How can helices cover a β-sheet face where leucine, isoleucine and methionine lie among lysine, glutamate and histidine? Greasy side chains favor burial, while charged ones need water or a partner. This is the problem posed by a ChrR-like cupin domain-containing protein from Enterobacterales.

Target sequence: MHKRTLASLHYENMPYDGVHYHILKRETPGHTALLKLDAGSRQPARFHPGWVKLMVLSGELKVDDQTLQPHEMLIIPANTAYTVQAITEVICLAISELDGAELAR

Starting design, a 68-residue minibinder: SMTLEERAEEFLRKAEAGELTEEEIKNGIADILEALFAHEEELSPEEEKKIVEALKGLVAILFKLENQ

Modelled complex:
Amino acid sequence: MHKRTLASLHYENMPYDGVHYHILKRETPGHTALLKLDAGSRQPARFHPGWVKLMVLSGELKVDDQTLQPHEMLIIPANTAYTVQAITEVICLAISELDGAELAR
Amino acid sequence: SMTLEERAEEFLRKAEAGELTEEEIKNGIADILEALFAHEEELSPEEEKKIVEALKGLVAILFKLENQ
């Protein structure tokens, strides 16, 4: 199994679709991405080897037990499992320190 | 010199005027976001809000370009 960009992403056995993921800039070993999530979509828990910085542009995004409103930012520490759920349609930006993530499979 | 707010708004204005390529817009969004996180504690709530609004405008332009 190998990592791909949003345009080539393949979510095998995902319970939801409607996730659009665009790499904006690659700064190896990390990247910056734009995400558009349909209302009600949910991502399974995953781990990142580096930190992730999220900022919500529109909509309401639930990260574990915390709901982010537009303009709010969150830093997820390295090697921390988290879930993501779009309460409404969400557009957000994310900086990942390190490429790669492991899905729970 | 220009503040991060002024840089973000100028970049949006250039994008709106058609002066930037899709790749330049992508890189600019990433650069502004990185700067926003780096300087968050130095920005007033009002400055931060304007920077985020500029980012929203840039993203909207990017979506428009990608749907063509």
């Amino acid at each position: 199994m190998h990592k791909r960009t949003l345009a080539s992403l393949h979510y095998e056995n995902m319970p939801y679709d409607g996730v659009h993921y665009h790499i904006l800039k690659r700064e190896t070993p990390g990247h910056t991405a734009l995400l558009k999530l349909d209302a009600g979509s949910r991502q399974p828990a995953r781990f990142h080897p580096g930190w992730v910085k999220l900022m919500v542009l529109s909509g309401e995004l639930k990260v574990d037990d915390q709901t982010l409103q537009p303009h709010e930012m969150l830093i997820i520490p390295a090697n921390t499992a988290y879930t993501v759920q779009a309460i409404t349609e969400v557009i957000c930006l994310a900086i990942s320190e390190l490429d790669g993530a492991e899905l729970a499979r | 010199s220009m503040t991060l707010e002024e840089r973000a708004e100028e970049f949006l204005r250039k994008a709106e005027a058609g002066e930037l390529t899709e790749e330049e817009i992508k890189n600019g969004i990433a650069d502004i976001l990185e700067a926003l996180f780096a300087h968050e504690e130095e920005l007033s709530p009002e400055e931060e809000k304007k920077i985020v609004e500029a980012l929203k405008g840039l993203v909207a332009i990017l979506f428009k370009l990608e749907n063509q």

All structures here are predicted, and the verdicts on binding are computed from them rather than measured. Each step makes swaps in the binder and is compared with the baseline, the best design so far.

## Step 1: position 37

Problem: Phe37, on binder helix 2, rests against target Lys53, Met55, Met73 and Ile95. What does Phe37Trp do to predicted affinity?

Solution: It reduces it sharply, and no reliable complex emerges. The larger indole probably fits poorly among these side chains.

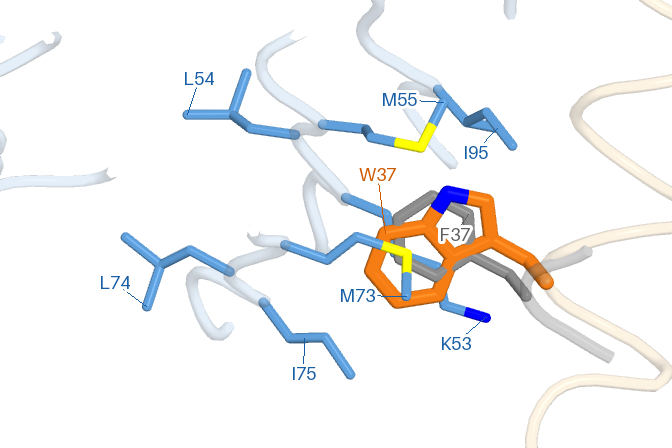
Phe37Trp near target Lys53, Met55, Met73 and Ile95, with the old side chain gray, the new one orange and target residues blue. These views use one predicted model apiece and draw its polar contacts as dashes; the description keeps to bonds found in a majority of the models.

## Step 2: positions 27, 48, 59 and 66

Problem: Binder Val59, on helix 3, contacts target Leu34 and Leu57, while Asn27, Glu48 and Glu66 only graze the target. Is Asn27Ile/Glu48Tyr/Val59Asn/Glu66Leu predicted to improve on the baseline?

Solution: No, it is a long step backward, with uncertain docking. A polar amide between leucines is a plausible cause, though no swap is isolated.

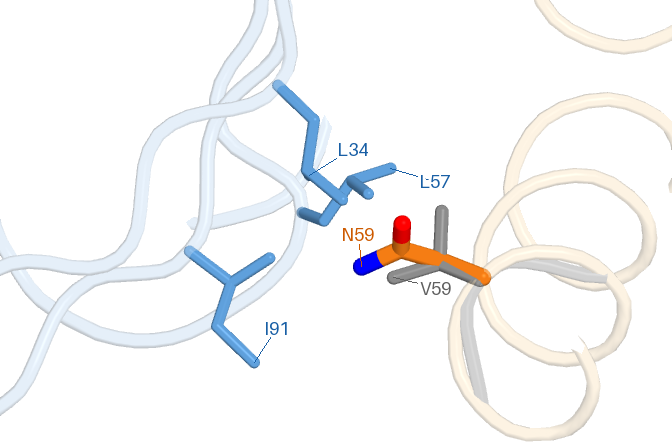
Val59Asn, overlaid on the earlier pose, near target Leu34, Leu57 and Ile91.

## Step 3: positions 52, 53, 56 and 66

Problem: On helix 3, Val52 touches target Met55 and His71, Glu53 hydrogen-bonds to that histidine, Lys56 lies on target Leu57, and Glu66 brushes target His22. What does Val52Leu/Glu53Val/Lys56Leu/Glu66Asp do to modelled binding?

Solution: It impairs it. Leu52 adds target Leu57 and Leu56 keeps it, but Val53 cannot make the hydrogen bond. Binder Val59 and Phe63 also lose contacts, so the added grease may unsettle the helix.

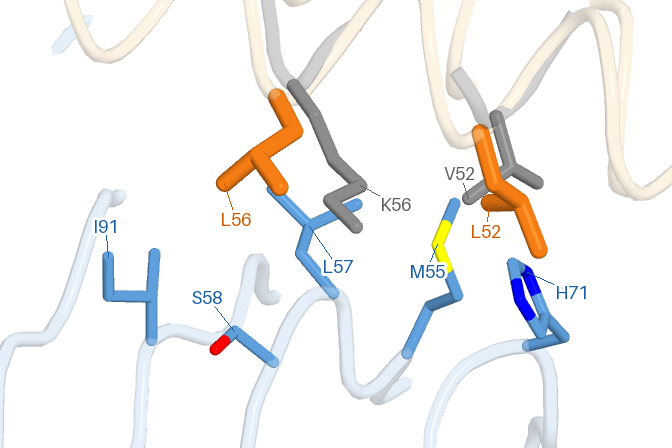
Val52Leu/Lys56Leu near target Met55, Leu57 and His71.

## Step 4: position 49

Problem: Lys49, on helix 3, leans on target His71. Would Lys49Gln make predicted binding better or worse?

Solution: Worse. Glutamine scarcely reaches the histidine, suggesting that lysine's longer hydrocarbon stem provides useful packing.

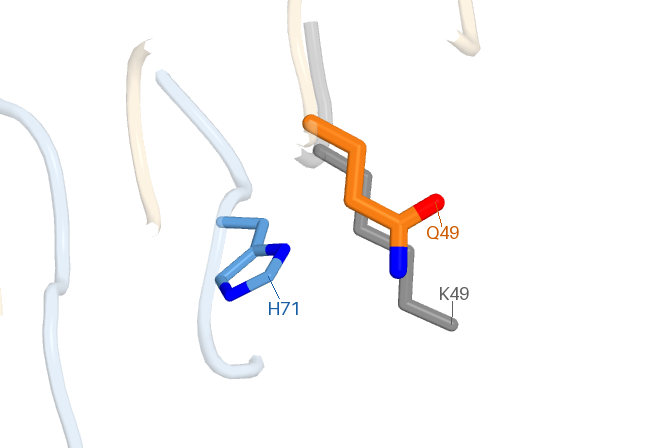
Lys49Gln beside target His71.

## Step 5: positions 26, 33, 40 and 56

Problem: Binder Leu33, on helix 2, sits on target Met55, Leu93 and Ile95. Binder Lys26, Glu40 and Lys56 touch target Leu24, Met73 and Leu57, respectively. Suppose Lys26Ala/Leu33Tyr/Glu40Val/Lys56Phe goes in: is that an expected upgrade?

Solution: No, a severe downgrade, without a dependable pose. Tyrosine may crowd the sheet, but any of the swaps could contribute.

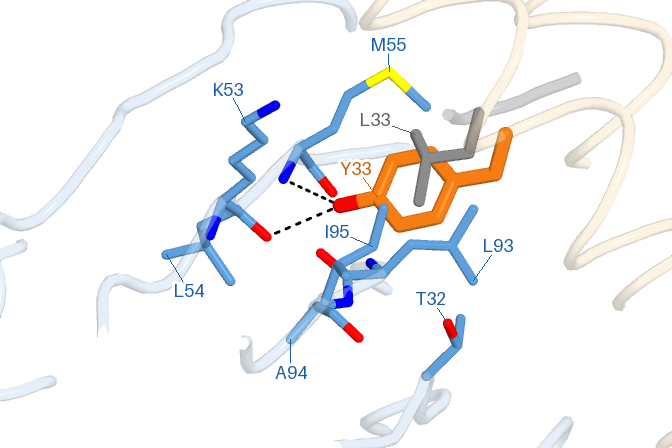
Leu33Tyr near target Met55, Leu93 and Ile95.

## Step 6: position 37

Problem: Binder Phe37 lies among target Lys53, Met55, Met73 and Ile95. Does Phe37Leu improve predicted binding?

Solution: No, it makes it far worse, and the binder cannot be placed with confidence. With both larger tryptophan and smaller leucine faring badly, shape seems to matter beyond greasiness.

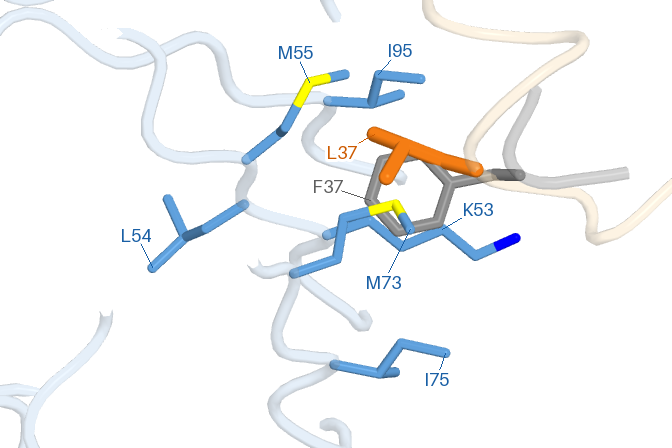
Phe37Leu among target Lys53, Met55, Met73 and Ile95.

## Step 7: position 37

Problem: Methionine offers a flexible chain in place of the ring that meets target Met55, Met73 and their neighbors. What does Phe37Met do to computed affinity?

Solution: It lowers it greatly, again leaving no reliable complex. Flexibility apparently cannot replace a flat ring of this size.

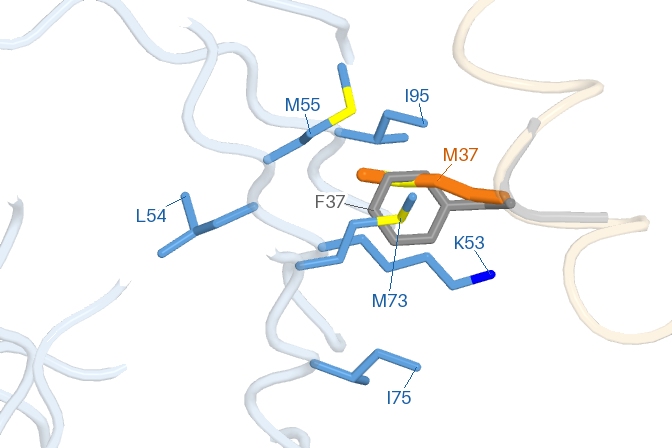
Phe37Met among target Lys53, Met55, Met73 and Ile95.

## Step 8: positions 34, 37, 40 and 55

Problem: Binder Glu34 lies near target Glu27, Phe37 and Glu40 share target Met73, and binder Leu55 skims target Met55, Leu57 and Leu93. Is Glu34Asp/Phe37Ala/Glu40Ala/Leu55Lys a predicted improvement?

Solution: No, a major setback, with the pose in doubt. Given the single swaps at 37, losing the ring could suffice to explain it.

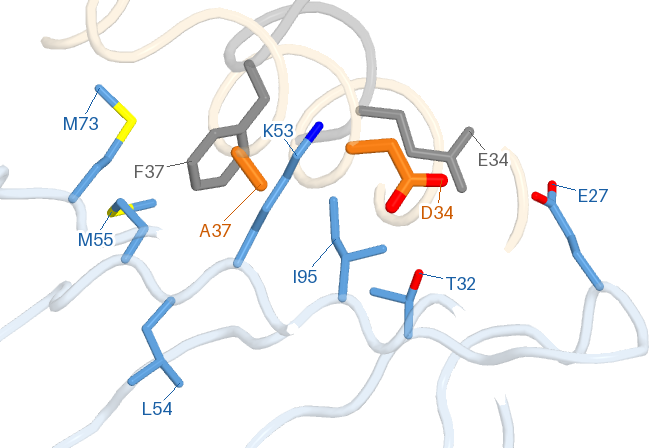
Phe37Ala/Glu34Asp, overlaid on the earlier pose, near target Glu27, Met55, Met73 and Ile95.

## Step 9: positions 30, 48, 62 and 63

Problem: Binder Ala30 nestles against target Lys25 and Thr32, and Phe63 covers target Leu34 and Ile91. Binder Glu48 and Leu62 make only glancing contact. How does Ala30Arg/Glu48Leu/Leu62Phe/Phe63Ile affect modelled binding?

Solution: It weakens it. Arg30 gains a salt bridge to target Glu27 and a hydrogen bond to Thr32, and Phe62 reaches target Leu9, His22 and Leu24. However, Ile63 trades its partners for target Leu6, and binder Ile29 leaves target Leu24. The new contacts may come at the expense of the original fit.

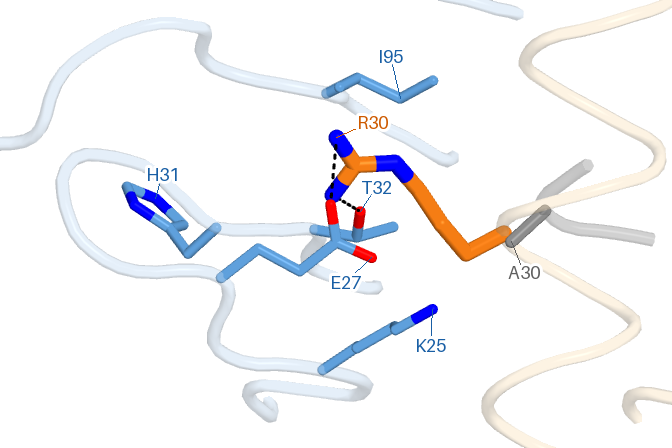
Ala30Arg near target Lys25, Glu27, Thr32 and Ile95.

## Step 10: position 33

Problem: Binder Leu33 presses on target Met55, Leu93 and Ile95. Would Leu33Ala make predicted binding better or worse?

Solution: Better, and it becomes the baseline. Alanine only brushes those residues. Binder Leu36 gains target Met55, while Val52 loses it and Val59 loses target Leu57. A smaller side chain perhaps lets helix 2 settle more comfortably, consistent with the tyrosine variant in step 5.

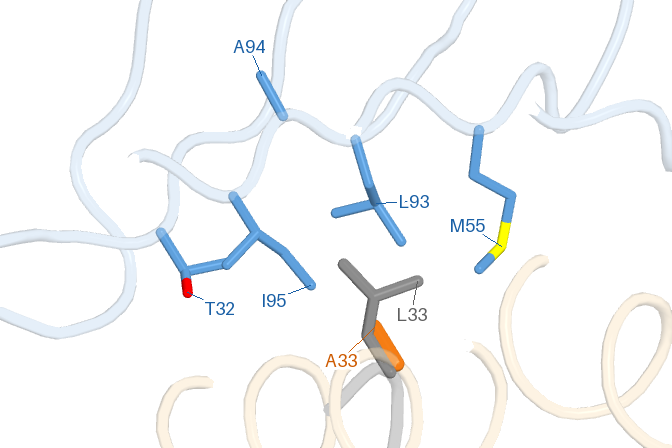
Leu33Ala facing target Met55, Leu93 and Ile95.

## Step 11: position 26

Problem: Lys26, on helix 2, lies against target Leu24. Suppose it is shortened by Lys26Ala: is that an expected upgrade?

Solution: No, a downgrade. Alanine still touches the leucine, but binder Glu53 loses its hydrogen bond to target His71. The local contacts offer no clear explanation.

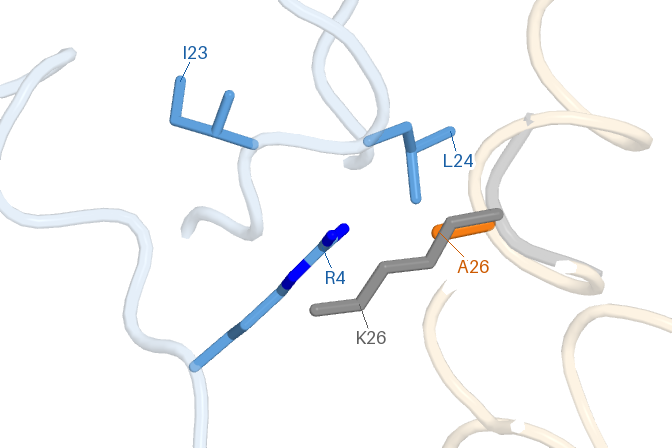
Lys26Ala near target Arg4, Ile23 and Leu24.

## Step 12: position 63

Problem: In this baseline, binder Phe63 rests on target Leu34. Does Phe63Glu improve predicted binding?

Solution: No, it makes it much worse. Glutamate barely meets target Leu34, Lys36 and Ile91, and forms no salt bridge. A carboxylate is probably a poor cover for this greasy patch.

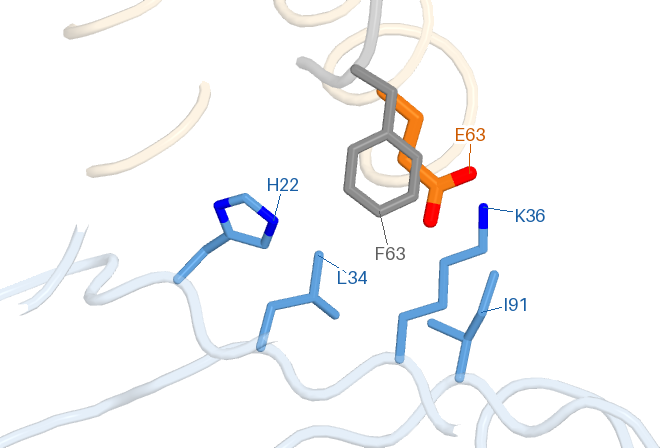
Phe63Glu near target Leu34, Lys36 and Ile91.

## Step 13: position 36

Problem: Leu36, on helix 2, contacts target Met55. What does Leu36Lys do to computed affinity?

Solution: It raises it, and the swap joins Leu33Ala in the baseline. Lysine lies along target Met55 and Met73 and hydrogen-bonds to the backbone of His71, although binder Glu53 loses its bond to that residue. A greasy stem with a polar tip seems to suit this spot.

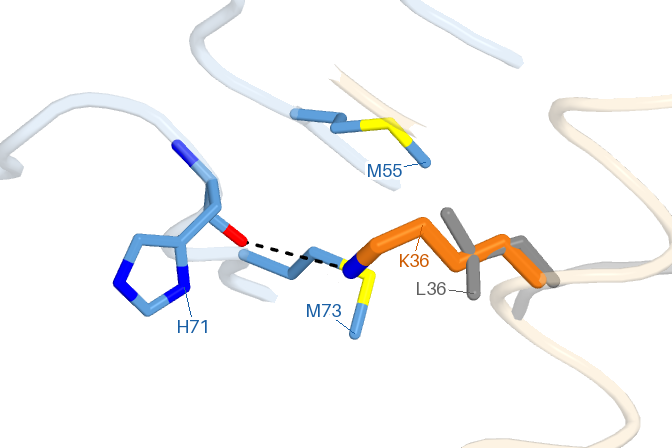
Leu36Lys beside target Met55, His71 and Met73.

## Step 14: positions 34, 36, 49 and 63

Problem: Binder Glu34 touches target Ile95 near the like-charged Glu27, and binder Lys36 makes the contacts just described. Binder Lys49 and Phe63 meet target His71 and Leu34, respectively. Is Glu34Arg/Lys36Ala/Lys49Ile/Phe63Glu predicted to beat the baseline?

Solution: No, it falls far behind. Arg34 pairs with target Glu27 and Ile49 keeps His71, but Ala36 loses the backbone bond and Glu63 hardly touches. Phe63Glu was costly alone and may well dominate here.

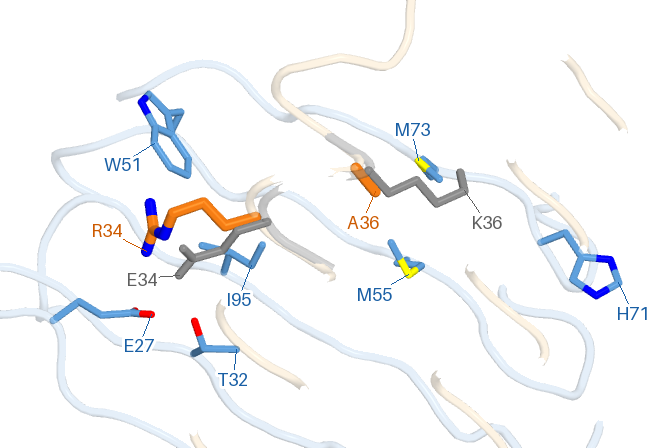
Glu34Arg/Lys36Ala near target Glu27, Met55, His71, Met73 and Ile95.

## Step 15: positions 27, 52, 55 and 56

Problem: Binder Val52, Leu55 and Lys56 surround target Leu57, with Val52 also on His71, while binder Asn27 grazes target Leu24 and Lys25. What does Asn27Gln/Val52Ile/Leu55Met/Lys56Arg do to modelled binding?

Solution: It impairs it badly. Binder Ile52 and Met55 both reach target Met55, and Arg56 bonds to the backbone of target Leu57. Meanwhile, binder Glu34 loses target Ile95 and Lys36 loses target Met73. Extra bulk on helix 3 may displace helix 2, but the contacts hardly explain so large a drop.

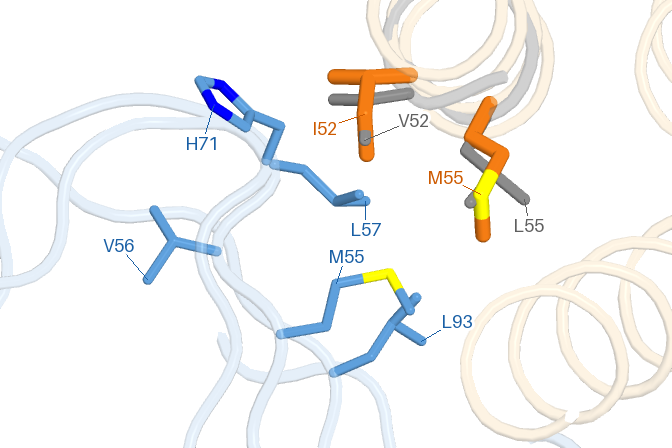
Val52Ile/Leu55Met near target Met55, Leu57 and His71.

## Step 16: positions 30, 34, 37 and 63

Problem: Binder Phe37 now touches target Leu54 and Ile75 besides its original partners. Binder Ala30 meets target Lys25 and Thr32, Glu34 meets target Ile95, and Phe63 meets target Leu34. Would Ala30Met/Glu34Met/Phe37Lys/Phe63Leu make predicted binding better or worse?

Solution: Far worse, with no trustworthy pose. Replacing the ring at 37 with a positive charge near target Lys53 is a likely culprit, though not isolated.

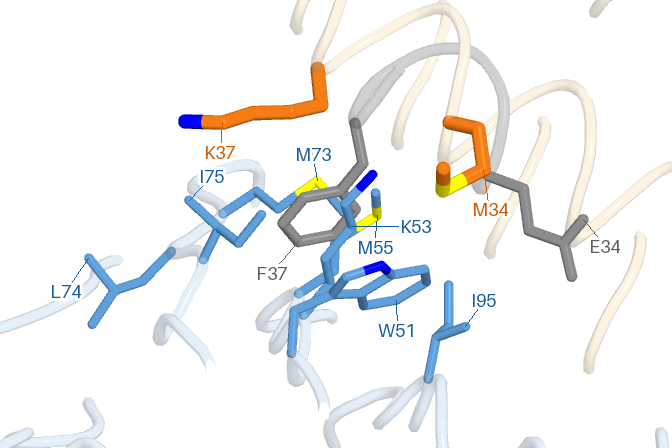
Phe37Lys/Glu34Met near target Lys53, Met55, Met73 and Ile95.

## Step 17: positions 23, 34, 40 and 53

Problem: Binder Glu34 sits by target Glu27 and Ile95, and Glu40 touches target Met73. Binder Glu23 and Glu53 have no lasting target contact. Suppose Glu23Asp/Glu34Arg/Glu40Trp/Glu53Gln goes in: is that an expected upgrade?

Solution: Yes, and all four swaps enter the baseline. Arg34 replaces repulsion with a salt bridge to target Glu27 while keeping Ile95, and Trp40 lies on target Met73. Asp23 and Gln53 remain unengaged. Charge pairing and broader packing are plausible reasons, but neither is isolated, and Arg34 did not rescue step 14.

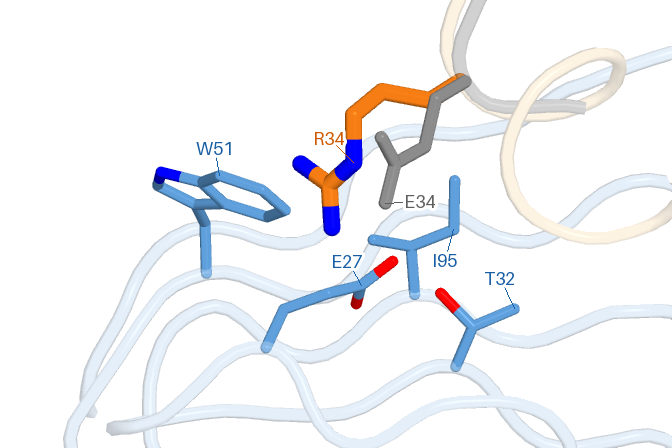
Glu34Arg near target Glu27, Thr32, Trp51 and Ile95.

## Step 18: position 26

Problem: Binder Lys26 still lies against target Leu24. Does Lys26Val improve predicted binding?

Solution: No, it makes it far worse. Valine keeps that contact, and binder Leu62 and Glu66 now reach target Leu6, hinting at a shifted pose. Since alanine also lost ground, lysine's length or charge may matter, though the contacts do not show how.

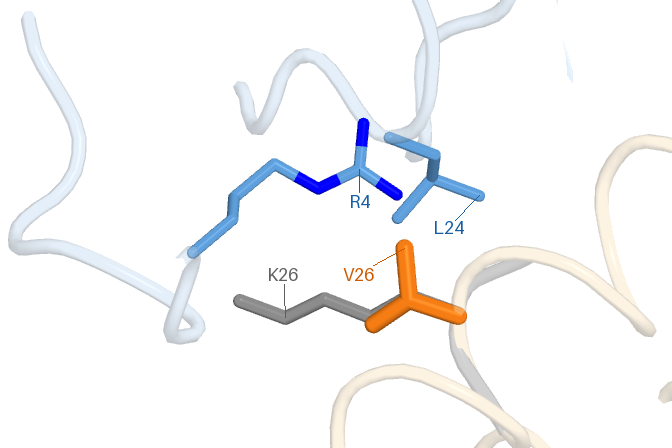
Lys26Val near target Arg4 and Leu24, with the old binder overlaid on the new pose.

## The resulting design

The best design comes from step 17 and carries Glu23Asp/Leu33Ala/Glu34Arg/Leu36Lys/Glu40Trp/Glu53Gln. It is predicted to bind far better than the start, with a confidently modelled interface.

Final sequence: SMTLEERAEEFLRKAEAGELTEDEIKNGIADIARAKFAHWEELSPEEEKKIVQALKGLVAILFKLENQ

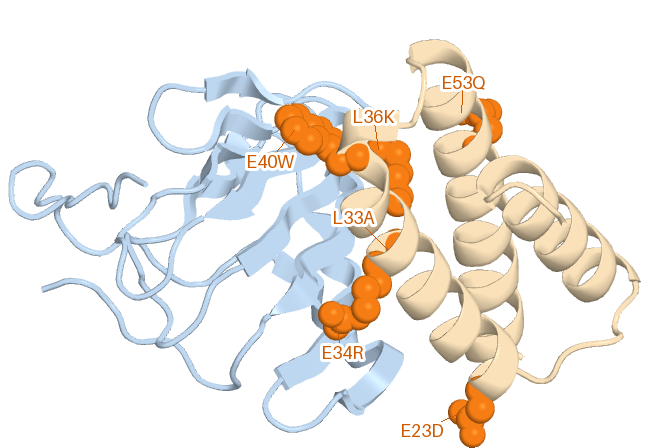
The final complex, with the target pale blue, the binder pale orange and the side chains that differ from the start as orange spheres.

## What this target wants

On helix 2, the predictions favor phenylalanine at 37, set among target Lys53, Met55, Met73, Ile75 and Ile95. They favor a small residue at 33, lysine at 36 to span the target methionines and reach the His71 backbone, and lysine at 26 over target Leu24. Arg34 opposite target Glu27 and Trp40 on target Met73 are supported only as part of a group. Binder Ile29, Ala30 and Asp31 also contribute contacts, the last through a salt bridge to target Lys25, but none is tested alone.

On helix 3, the predictions favor lysine at 49 against target His71 and phenylalanine at 63 on target Leu34, with Val52, Leu55, Lys56 and Val59 retained along target Leu57 and Leu34. They argue against replacing Phe37, shortening Lys26 or putting an acid at 63. Adding bulk merely to gain contacts also looks unpromising, since several variants make new ones and are still predicted to bind less well.